# Reading the interface between a nanobody and a GIY-YIG domain protein

The starting design is a nanobody that rests all three CDR loops against the strands and flanking helices of its target, a GIY-YIG domain-containing protein from a Puniceicoccaceae bacterium.

Target sequence: MSSYSQSGTWSVYIIRCADSTLYTGISTNVTRRFEEHTSSSPRSAKYLRGRTPLELIYAKEIGTQSEATIEERRIKALTKAQKLNLVAELS

Starting nanobody: QVQLQESGGGLVQPGGSLRLSCTASESVISVLRMGWYRQISGKERELVARIIPVLSRIDYSDSVKGRFTITRDNTKNTVYLQMNSLKRGDTAVYYCNARAIIGNPTEEIWGQGTQVTVSS

Folding the sequences together gives this model.
Amino acid sequence: MSSYSQSGTWSVYIIRCADSTLYTGISTNVTRRFEEHTSSSPRSAKYLRGRTPLELIYAKEIGTQSEATIEERRIKALTKAQKLNLVAELS
Amino acid sequence: QVQLQESGGGLVQPGGSLRLSCTASESVISVLRMGWYRQISGKERELVARIIPVLSRIDYSDSVKGRFTITRDNTKNTVYLQMNSLKRGDTAVYYCNARAIIGNPTEEIWGQGTQVTVSS
């Protein structure tokens, strides 16, 4: 049981694929979700299949699912360069 | 539990060289940035050098540019600081610092520090 997780607390994350494309998602457990993406399991995102190896480059706790969905949409609208700047500004 | 293991400090004459190393424990999933800060006695801690791997970006403070080089070994979660042409003004405690994804949200981790003394 993670001391940092609350029921319903959502994070946004970014994965860099082997072809250098970036994937944005949300989850209540980014570590588990990333492990699902790196496996050959049916739970992995279709976009990420065949784009291994994957690298988790960004994770940030947001709050409610609604709030995280809004942030996910905002990040998906950014250019690749702007997404990479989020990584550089992590603190 | 994530820890940074530092080594390589010591006493050296002006003009000499030292190489610091810092290794993050194997529990780290992804290193977002890693590098070195220093605290000169009587002053605030200041950036020396850091690597942001996804951007292939390295930042140096102006005071060390051309003399210090930071490098990274991806396979070992290790960074090195090669310090050449050392000056008395480089005397400080050098702290490794990392921002990483571990098993929880991102964490900022500091080493315990290593003393570098430049003295004749």
């Amino acid at each position: 049981m993670s001391s940092y997780s609350q029921s319903g607390t959502w994070s946004v994350y970014i994965i860099r694929c082997a072809d250098s494309t970036l994937y944005t998602g949300i989850s209540t457990n980014v570590t588990r979700r990333f492990e699902e993406h790196t496996s050959s399991s049916p739970r992995s995102a279709k976009y990420l299949r065949g784009r291994t190896p994957l690298e988790l480059i960004y994770a940030k706790e947001i709050g409610t699912q609604s709030e995280a969905t809004i942030e996910e949409r905002r990040i998906k609208a950014l250019t690749k360069a702007q997404k990479l700047n989020l990584v550089a500004e992590l603190s | 539990q994530v820890q940074l293991q530092e080594s390589g400090g010591g006493l050296v004459q002006p003009g000499g060289s030292l190489r610091l190393s810092c290794t993050a424990s194997e529990s780290v999933i992804s290193v977002l940035r890693m590098g070195w800060y220093r605290q000169i006695s009587g002053k605030e801690r200041e950036l020396v050098a850091r690597i942001i791997p996804v951007l292939s970006r390295i930042d140096y403070s102006d005071s060390v540019k051309g003399r210090f080089t930071i490098t990274r070994d991806n396979t070992k979660n290790t960074v090195y600081l090669q310090m050449n042409s050392l000056k008395r003004g480089d005397t400080a405690v050098y702290y490794c610092n990392a921002r990483a994804i571990i098993g929880n949200p991102t964490e900022e981790i500091w080493g315990q520090g290593t003393q570098v003394t430049v003295s004749s």

Numbering runs sequentially along each chain, without an antibody scheme, and residues belong to the nanobody unless marked as the target's. In CDR1, Ile29 lies against target Thr31 and Phe34, Ser30 hydrogen-bonds to the backbone of target Leu56, and Leu32 meets target Ile57 and Leu90. In CDR2, Val54 contacts target Arg16, Ile57 and Val87, while Leu55 covers target Leu84 and Ala88. CDR3 sets Arg99 against target Ser91, Ile101 against target Leu56 and Ala59, and Pro105 against target Glu61.

All structures here are predicted, and every effect comes from comparing computed interfaces, with nothing measured. Each mutant is judged against the parent, meaning the best design so far, and its substitutions are carried forward only if it does better.

## Loop contacts with the target's helices and strands

Q: Is Ile29 to Val a help, a hindrance, or neither for binding the target?

A: Neither, really, in the prediction. Valine still rests on target Thr31 and Phe34, so isoleucine's extra carbon seems dispensable. Arg33 gains a hydrogen bond to the backbone of target Ser91, without evident benefit.

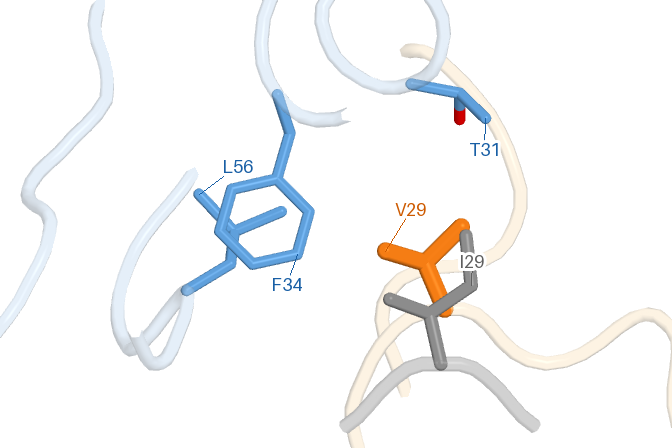
Ile29 to Val near target Thr31, Phe34 and Leu56, with the old side chain gray, the new one orange and target residues blue. In every panel, a dashed line is a polar contact in that particular model; the text goes by what most predictions agree on, which may be fewer bonds.

Q: Does Gly103 to Phe compromise recognition of the target?

A: No, predicted recognition is unaffected. This CDR3 glycine only grazes target Thr31. Phenylalanine hydrogen-bonds to that residue through its own backbone, but the added ring finds no steady packing partner.

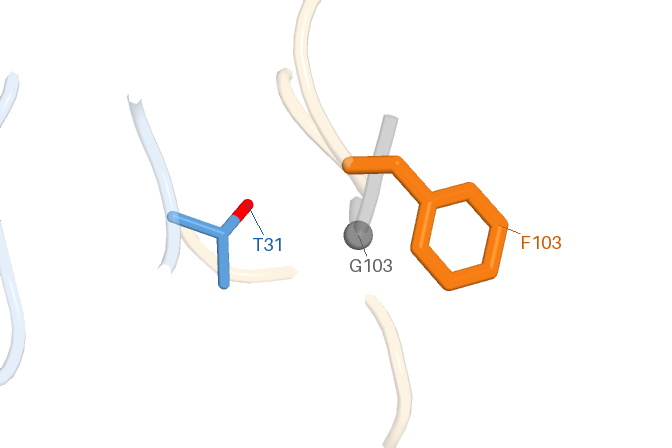
Gly103 to Phe beside target Thr31.

Q: What does Ile101 to His do to the binder's affinity?

A: It lowers the predicted affinity. Isoleucine sits on target Leu56 and Ala59, whereas the mutant cannot be placed reliably. A flat, polar ring probably suits this nonpolar patch less well than a branched hydrocarbon.

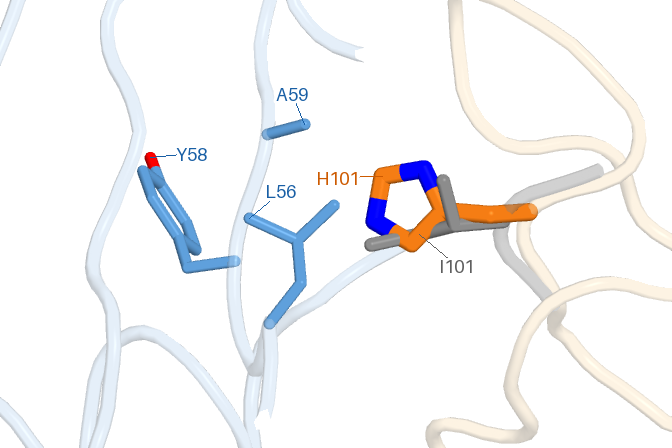
Ile101 to His, laid onto the parent's pose, with target Leu56, Tyr58 and Ala59.

Q: What is the verdict on Gly103 to Asn with Glu107 to Lys: help, hindrance or neither?

A: Neither, as computed, though the mutant's placement is uncertain. In the parent's CDR3, Gly103 skims target Thr31 and Glu107 has no lasting partner, so there may be little to lose.

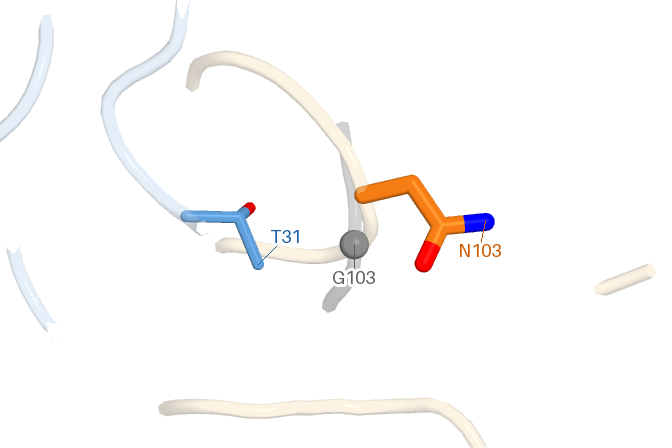
Gly103 to Asn beside target Thr31.

Q: Do Leu55 to Phe, Arg99 to Ile and Gly103 to Ala compromise recognition?

A: No, modelled recognition stays about level. Phe55 keeps leucine's contacts with target Leu84 and Ala88, and Ile99 keeps arginine's with target Ser91. Ala103 only brushes target Val30 and Thr31, while Asn104 settles against that valine. The new side chains seem largely to repeat the old ones' work.

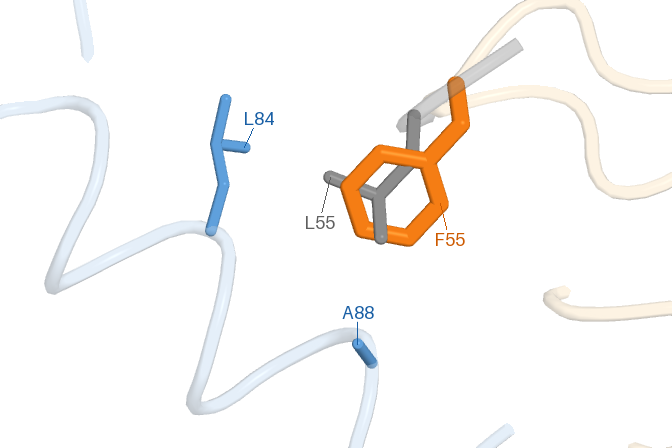
Leu55 to Phe with target Leu84 and Ala88.

Q: What do Arg33 to Tyr, Ile101 to Val and Glu107 to Ile do to affinity?

A: They lower the expected affinity. Of the original residues, only Ile101 is firmly engaged, on target Leu56 and Ala59, while Arg33 in CDR1 just reaches target Leu90. Shortening Ile101 is a plausible cause, but the substitutions come together and yield no dependable pose.

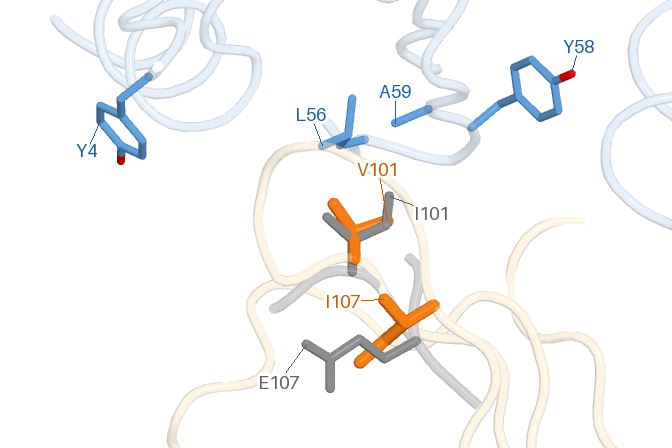
Ile101 to Val and Glu107 to Ile with target Tyr4, Leu56, Tyr58 and Ala59.

Q: Does Arg57 to Tyr help binding, hinder it, or do neither?

A: Neither, according to the prediction. This CDR2 arginine makes only glancing contact with target Ala88. The mutant's pose is uncertain, so what tyrosine does there remains open.

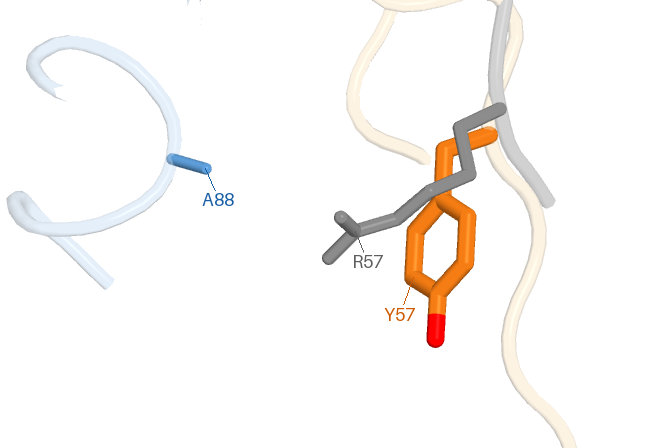
Arg57 to Tyr near target Ala88.

## CDR1 and CDR3 along the target's strand and tail

Q: Does Pro105 to Lys compromise recognition?

A: No, predicted recognition improves, and this mutant becomes the parent. Lysine lies against target Glu61, as proline does. Neighbouring Asn104 gains hydrogen bonds to target Ser11 and Thr28, and Arg33 settles on target Leu90, although Val54 leaves target Val87. Removing proline's ring may let the loop adjust, and a positive charge should suit the nearby glutamate.

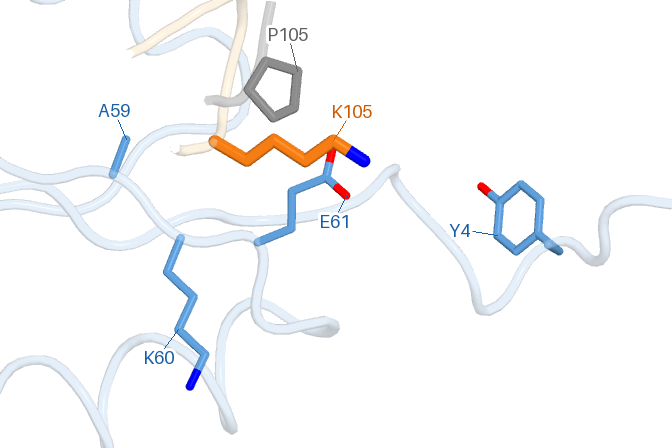
Pro105 to Lys with target Tyr4, Ala59, Lys60 and Glu61.

Q: What do Ser30 to Phe, Arg99 to Tyr and Glu108 to Arg do to affinity?

A: They raise the computed affinity, and all three are kept. Position 30 trades its hydrogen bond for packing against target Phe34 and Leu56. Arg99 has only faint contacts in the parent, whereas tyrosine lies on target Leu90 and Ser91 and bonds to the latter's backbone. Position 108, in CDR3, merely skims the target's tail before and after.

The nanobody also shifts. Arg33 gains hydrogen bonds to the backbone of target Val87 and Leu90, while Ile29 and Leu55 lose some packing. A closer grip on the tail may explain the gain, but no single substitution can claim it.

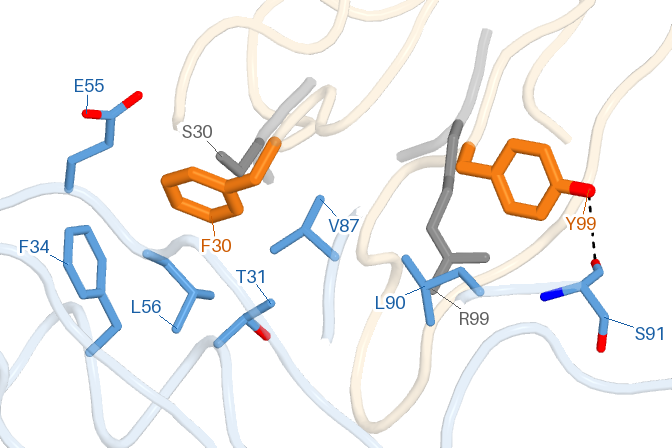
Arg99 to Tyr and Ser30 to Phe with target Thr31, Phe34, Glu55, Leu56, Val87, Leu90 and Ser91.

Q: Are Leu32 to Asn and Thr106 to Ser a help, a hindrance, or neither?

A: A help to predicted binding, and both pass into the parent. Leucine simply leans on target Ile57, whereas asparagine hydrogen-bonds to the backbones of target Ile57 and Val87, bridging strand and helix. In CDR3, Ser106 gives up threonine's packing on target Leu90, keeps its bond to target Ala59 and adds a backbone-to-backbone bond there.

The pose moves again, taking Phe30 from target Phe34 toward target Glu55 and Ile57, and giving Arg33 a salt bridge with target Glu89. The pair probably benefits from satisfying exposed backbone groups on the target.

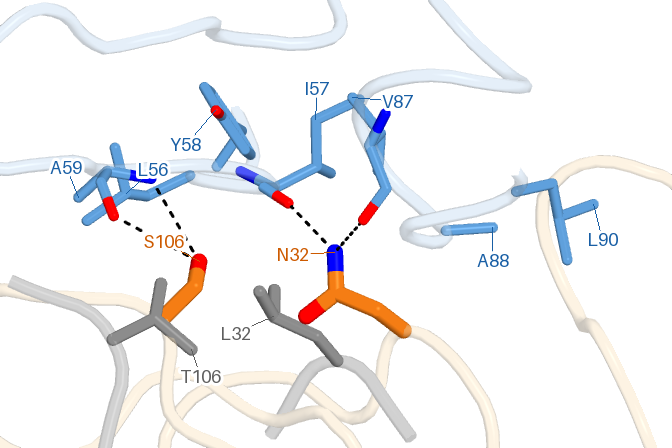
Leu32 to Asn and Thr106 to Ser with target Leu56, Ile57, Tyr58, Ala59, Val87, Ala88 and Leu90.

Q: Does Asn104 to Met compromise recognition?

A: No, modelled recognition improves, and Met104 is retained. This CDR3 asparagine hydrogen-bonds to target Thr31, while methionine spreads across target Thr31, Phe34 and Leu56. Covering that largely nonpolar patch with a flexible hydrophobic chain appears to outweigh the lost bonds. Elsewhere, Phe30 reaches target Arg16 and Val54 loses contact with target Val87.

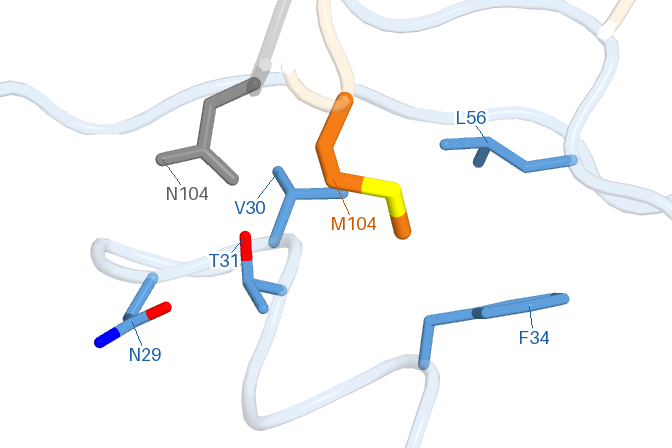
Asn104 to Met with target Asn29, Val30, Thr31, Phe34 and Leu56.

## The charged rim and the surface within it

Q: What do Tyr99 to Leu and Lys105 to Arg do to affinity?

A: Nothing meaningful, as predicted affinity holds steady. Tyr99 by now rests on target Val87, Ala88 and Glu89, and leucine keeps the last two. Lys105 has a salt bridge with target Glu61, which arginine only brushes. Neither the ring nor that bridge appears essential.

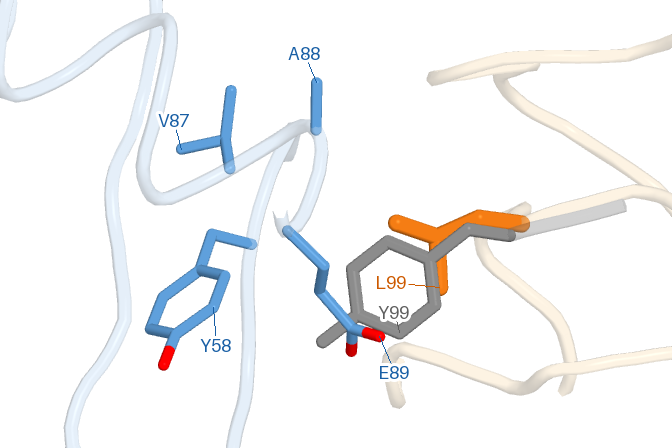
Tyr99 to Leu with target Tyr58, Val87, Ala88 and Glu89.

Q: What is the verdict on Phe30 to Ala with Arg50 to Gln: help, hindrance or neither?

A: Neither, really, for computed binding. Alanine gives up the ring's packing on target Arg16, Glu55 and Ile57, and position 50 in CDR2 hardly reaches target Leu90 in either form. The ring's contacts apparently contribute little.

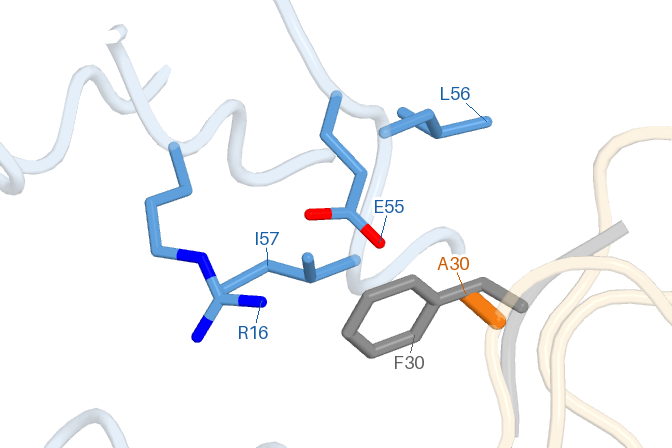
Phe30 to Ala with target Arg16, Glu55, Leu56 and Ile57.

Q: Do Ser106 to Leu and Arg108 to Tyr compromise recognition?

A: Yes, predicted recognition is severely compromised. Leu106 keeps the backbone pairing with target Ala59 and meets target Tyr58, but lacks serine's hydrogen-bonding hydroxyl. Arg108 forms a salt bridge with target Glu89 in this parent, whereas tyrosine finds no stable contact. Either polar loss could matter, and the added packing does not seem to compensate.

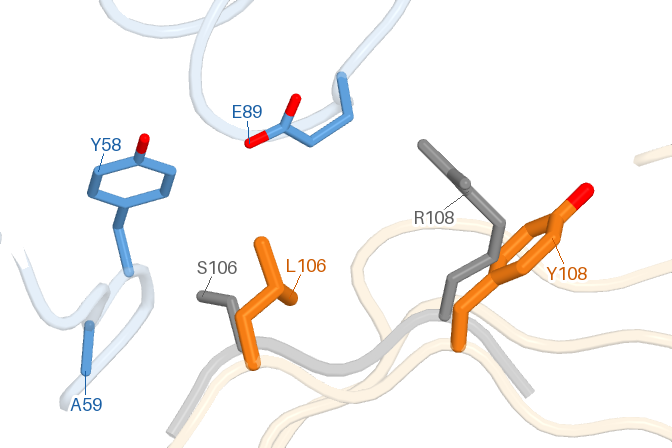
Ser106 to Leu and Arg108 to Tyr with target Tyr58, Ala59 and Glu89.

Q: What do Val54 to Arg, Tyr99 to Ile and Lys105 to Tyr do to affinity?

A: They sharply lower the expected affinity, and no reliable pose emerges. The substitutions put a charge where Val54 meets target Leu84, shrink the side chain lying on target Val87 to Glu89, and remove the positive partner of target Glu61. Arginine against a nonpolar helix surface is a reasonable suspect, though it is not tested alone.

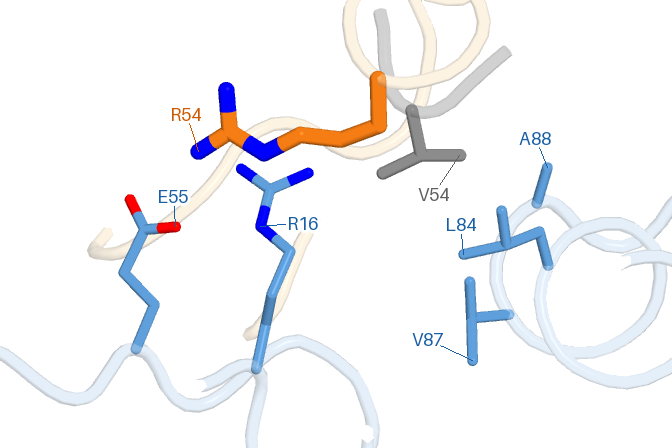
Val54 to Arg, laid onto the parent's pose, with target Arg16, Glu55, Leu84, Val87 and Ala88.

Q: Do Asn32 to Leu and Met104 to Asp help binding, hinder it, or do neither?

A: They are a large hindrance in the prediction. Leu32 touches target Ile57 and Tyr58 but cannot make asparagine's side-chain hydrogen bonds. Asp104 abandons methionine's patch for target Asn29, and the pose shifts, returning Phe30 to target Phe34. The likely problem is a double mismatch, with hydrocarbon offered to polar backbone and charge offered to a nonpolar patch.

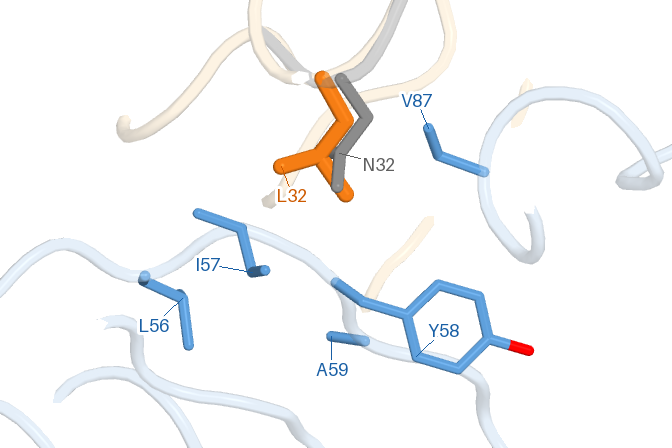
Asn32 to Leu, with the parent laid onto the new pose, near target Leu56, Ile57, Tyr58, Ala59 and Val87.

Q: Does Phe30 to Arg compromise recognition?

A: No, computed recognition is essentially unchanged. Arginine stays against target Ile57 and forms a salt bridge with target Glu55, but also sits near the positive target Arg16. Attraction and repulsion may cancel. Ser106 gains contact with target Tyr58, while Ile101 loses target Leu56.

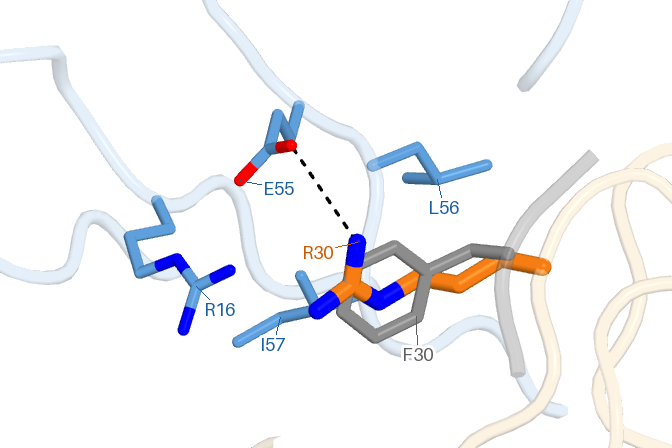
Phe30 to Arg with target Arg16, Glu55, Leu56 and Ile57.

Q: What does Arg108 to Lys do to affinity?

A: It lowers the modelled affinity. Lysine keeps the charge yet loses the salt bridge with target Glu89. Asn32 also loses its bond to target Val87, and Tyr99 slips off target Val87 and Ala88. Arginine's longer reach and broad guanidinium group may steady this whole corner.

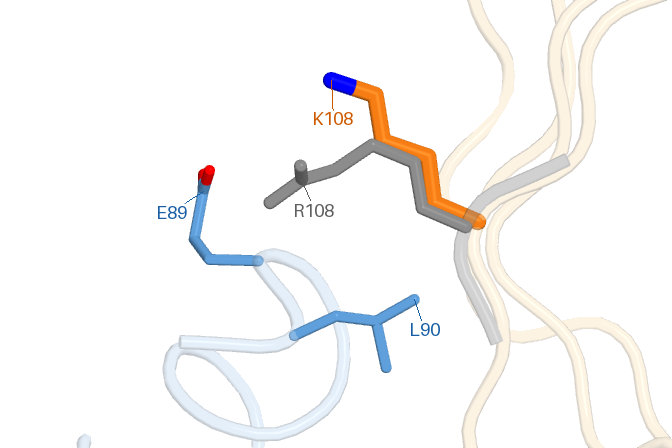
Arg108 to Lys with target Glu89 and Leu90.

Q: Are Phe30 to Ser, Met104 to Asn and Arg108 to Glu a help, a hindrance, or neither?

A: A major hindrance to predicted binding. Ser30 regains its bond to target Leu56, and Asn104 bonds to target Ser11 and Val30 but leaves methionine's patch. Glu108 loses touch with target Glu89, whose charge it now shares, and the salt bridges of Arg33 and Lys105 vanish too. Since position 30 tolerates other residues, positions 104 and 108 are the likelier causes.

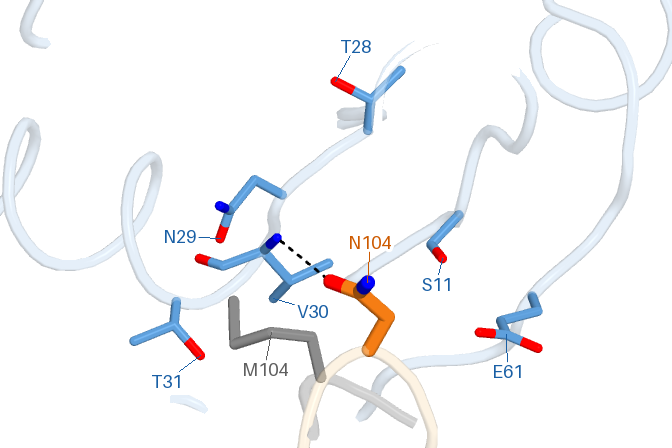
Met104 to Asn, with the parent laid onto the new pose, near target Ser11, Thr28, Asn29, Val30, Thr31 and Glu61.

## The whole interface

The best design is the parent established by Asn104 to Met, which also carries Phe30, Asn32, Tyr99, Lys105, Ser106 and Arg108. Its interface is confidently modelled, and it is predicted to bind far better than the starting design.

Final nanobody: QVQLQESGGGLVQPGGSLRLSCTASESVIFVNRMGWYRQISGKERELVARIIPVLSRIDYSDSVKGRFTITRDNTKNTVYLQMNSLKRGDTAVYYCNAYAIIGMKSERIWGQGTQVTVSS

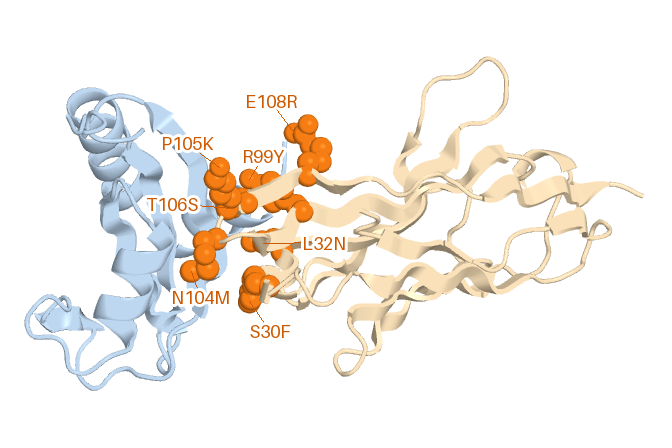
The final complex, with the target pale blue, the binder pale orange and side chains that differ from the start as orange spheres.

The predictions favor hydrophobic side chains on the target's nonpolar surfaces: Met104 over target Phe34 and Leu56, Ile101 along target Leu56 to Tyr58, and Val54 and Leu55 on target Leu84. Where the target exposes backbone, they favor small polar partners, with Asn32 bonding to target Ile57 and Val87, and Ser106 to target Ala59, although neither is tested alone. At target Glu89 they favor Arg108, joined by Arg33. Near target Glu61, lysine at 105 is preferred to proline, and arginine also appears acceptable.

Positions 30 and 99 leave more room for choice. The predictions argue most directly against histidine at 101 and lysine at 108. Combined mutants also suggest avoiding charge at 54 or 104, leucine at 32 or 106, and tyrosine or glutamate at 108.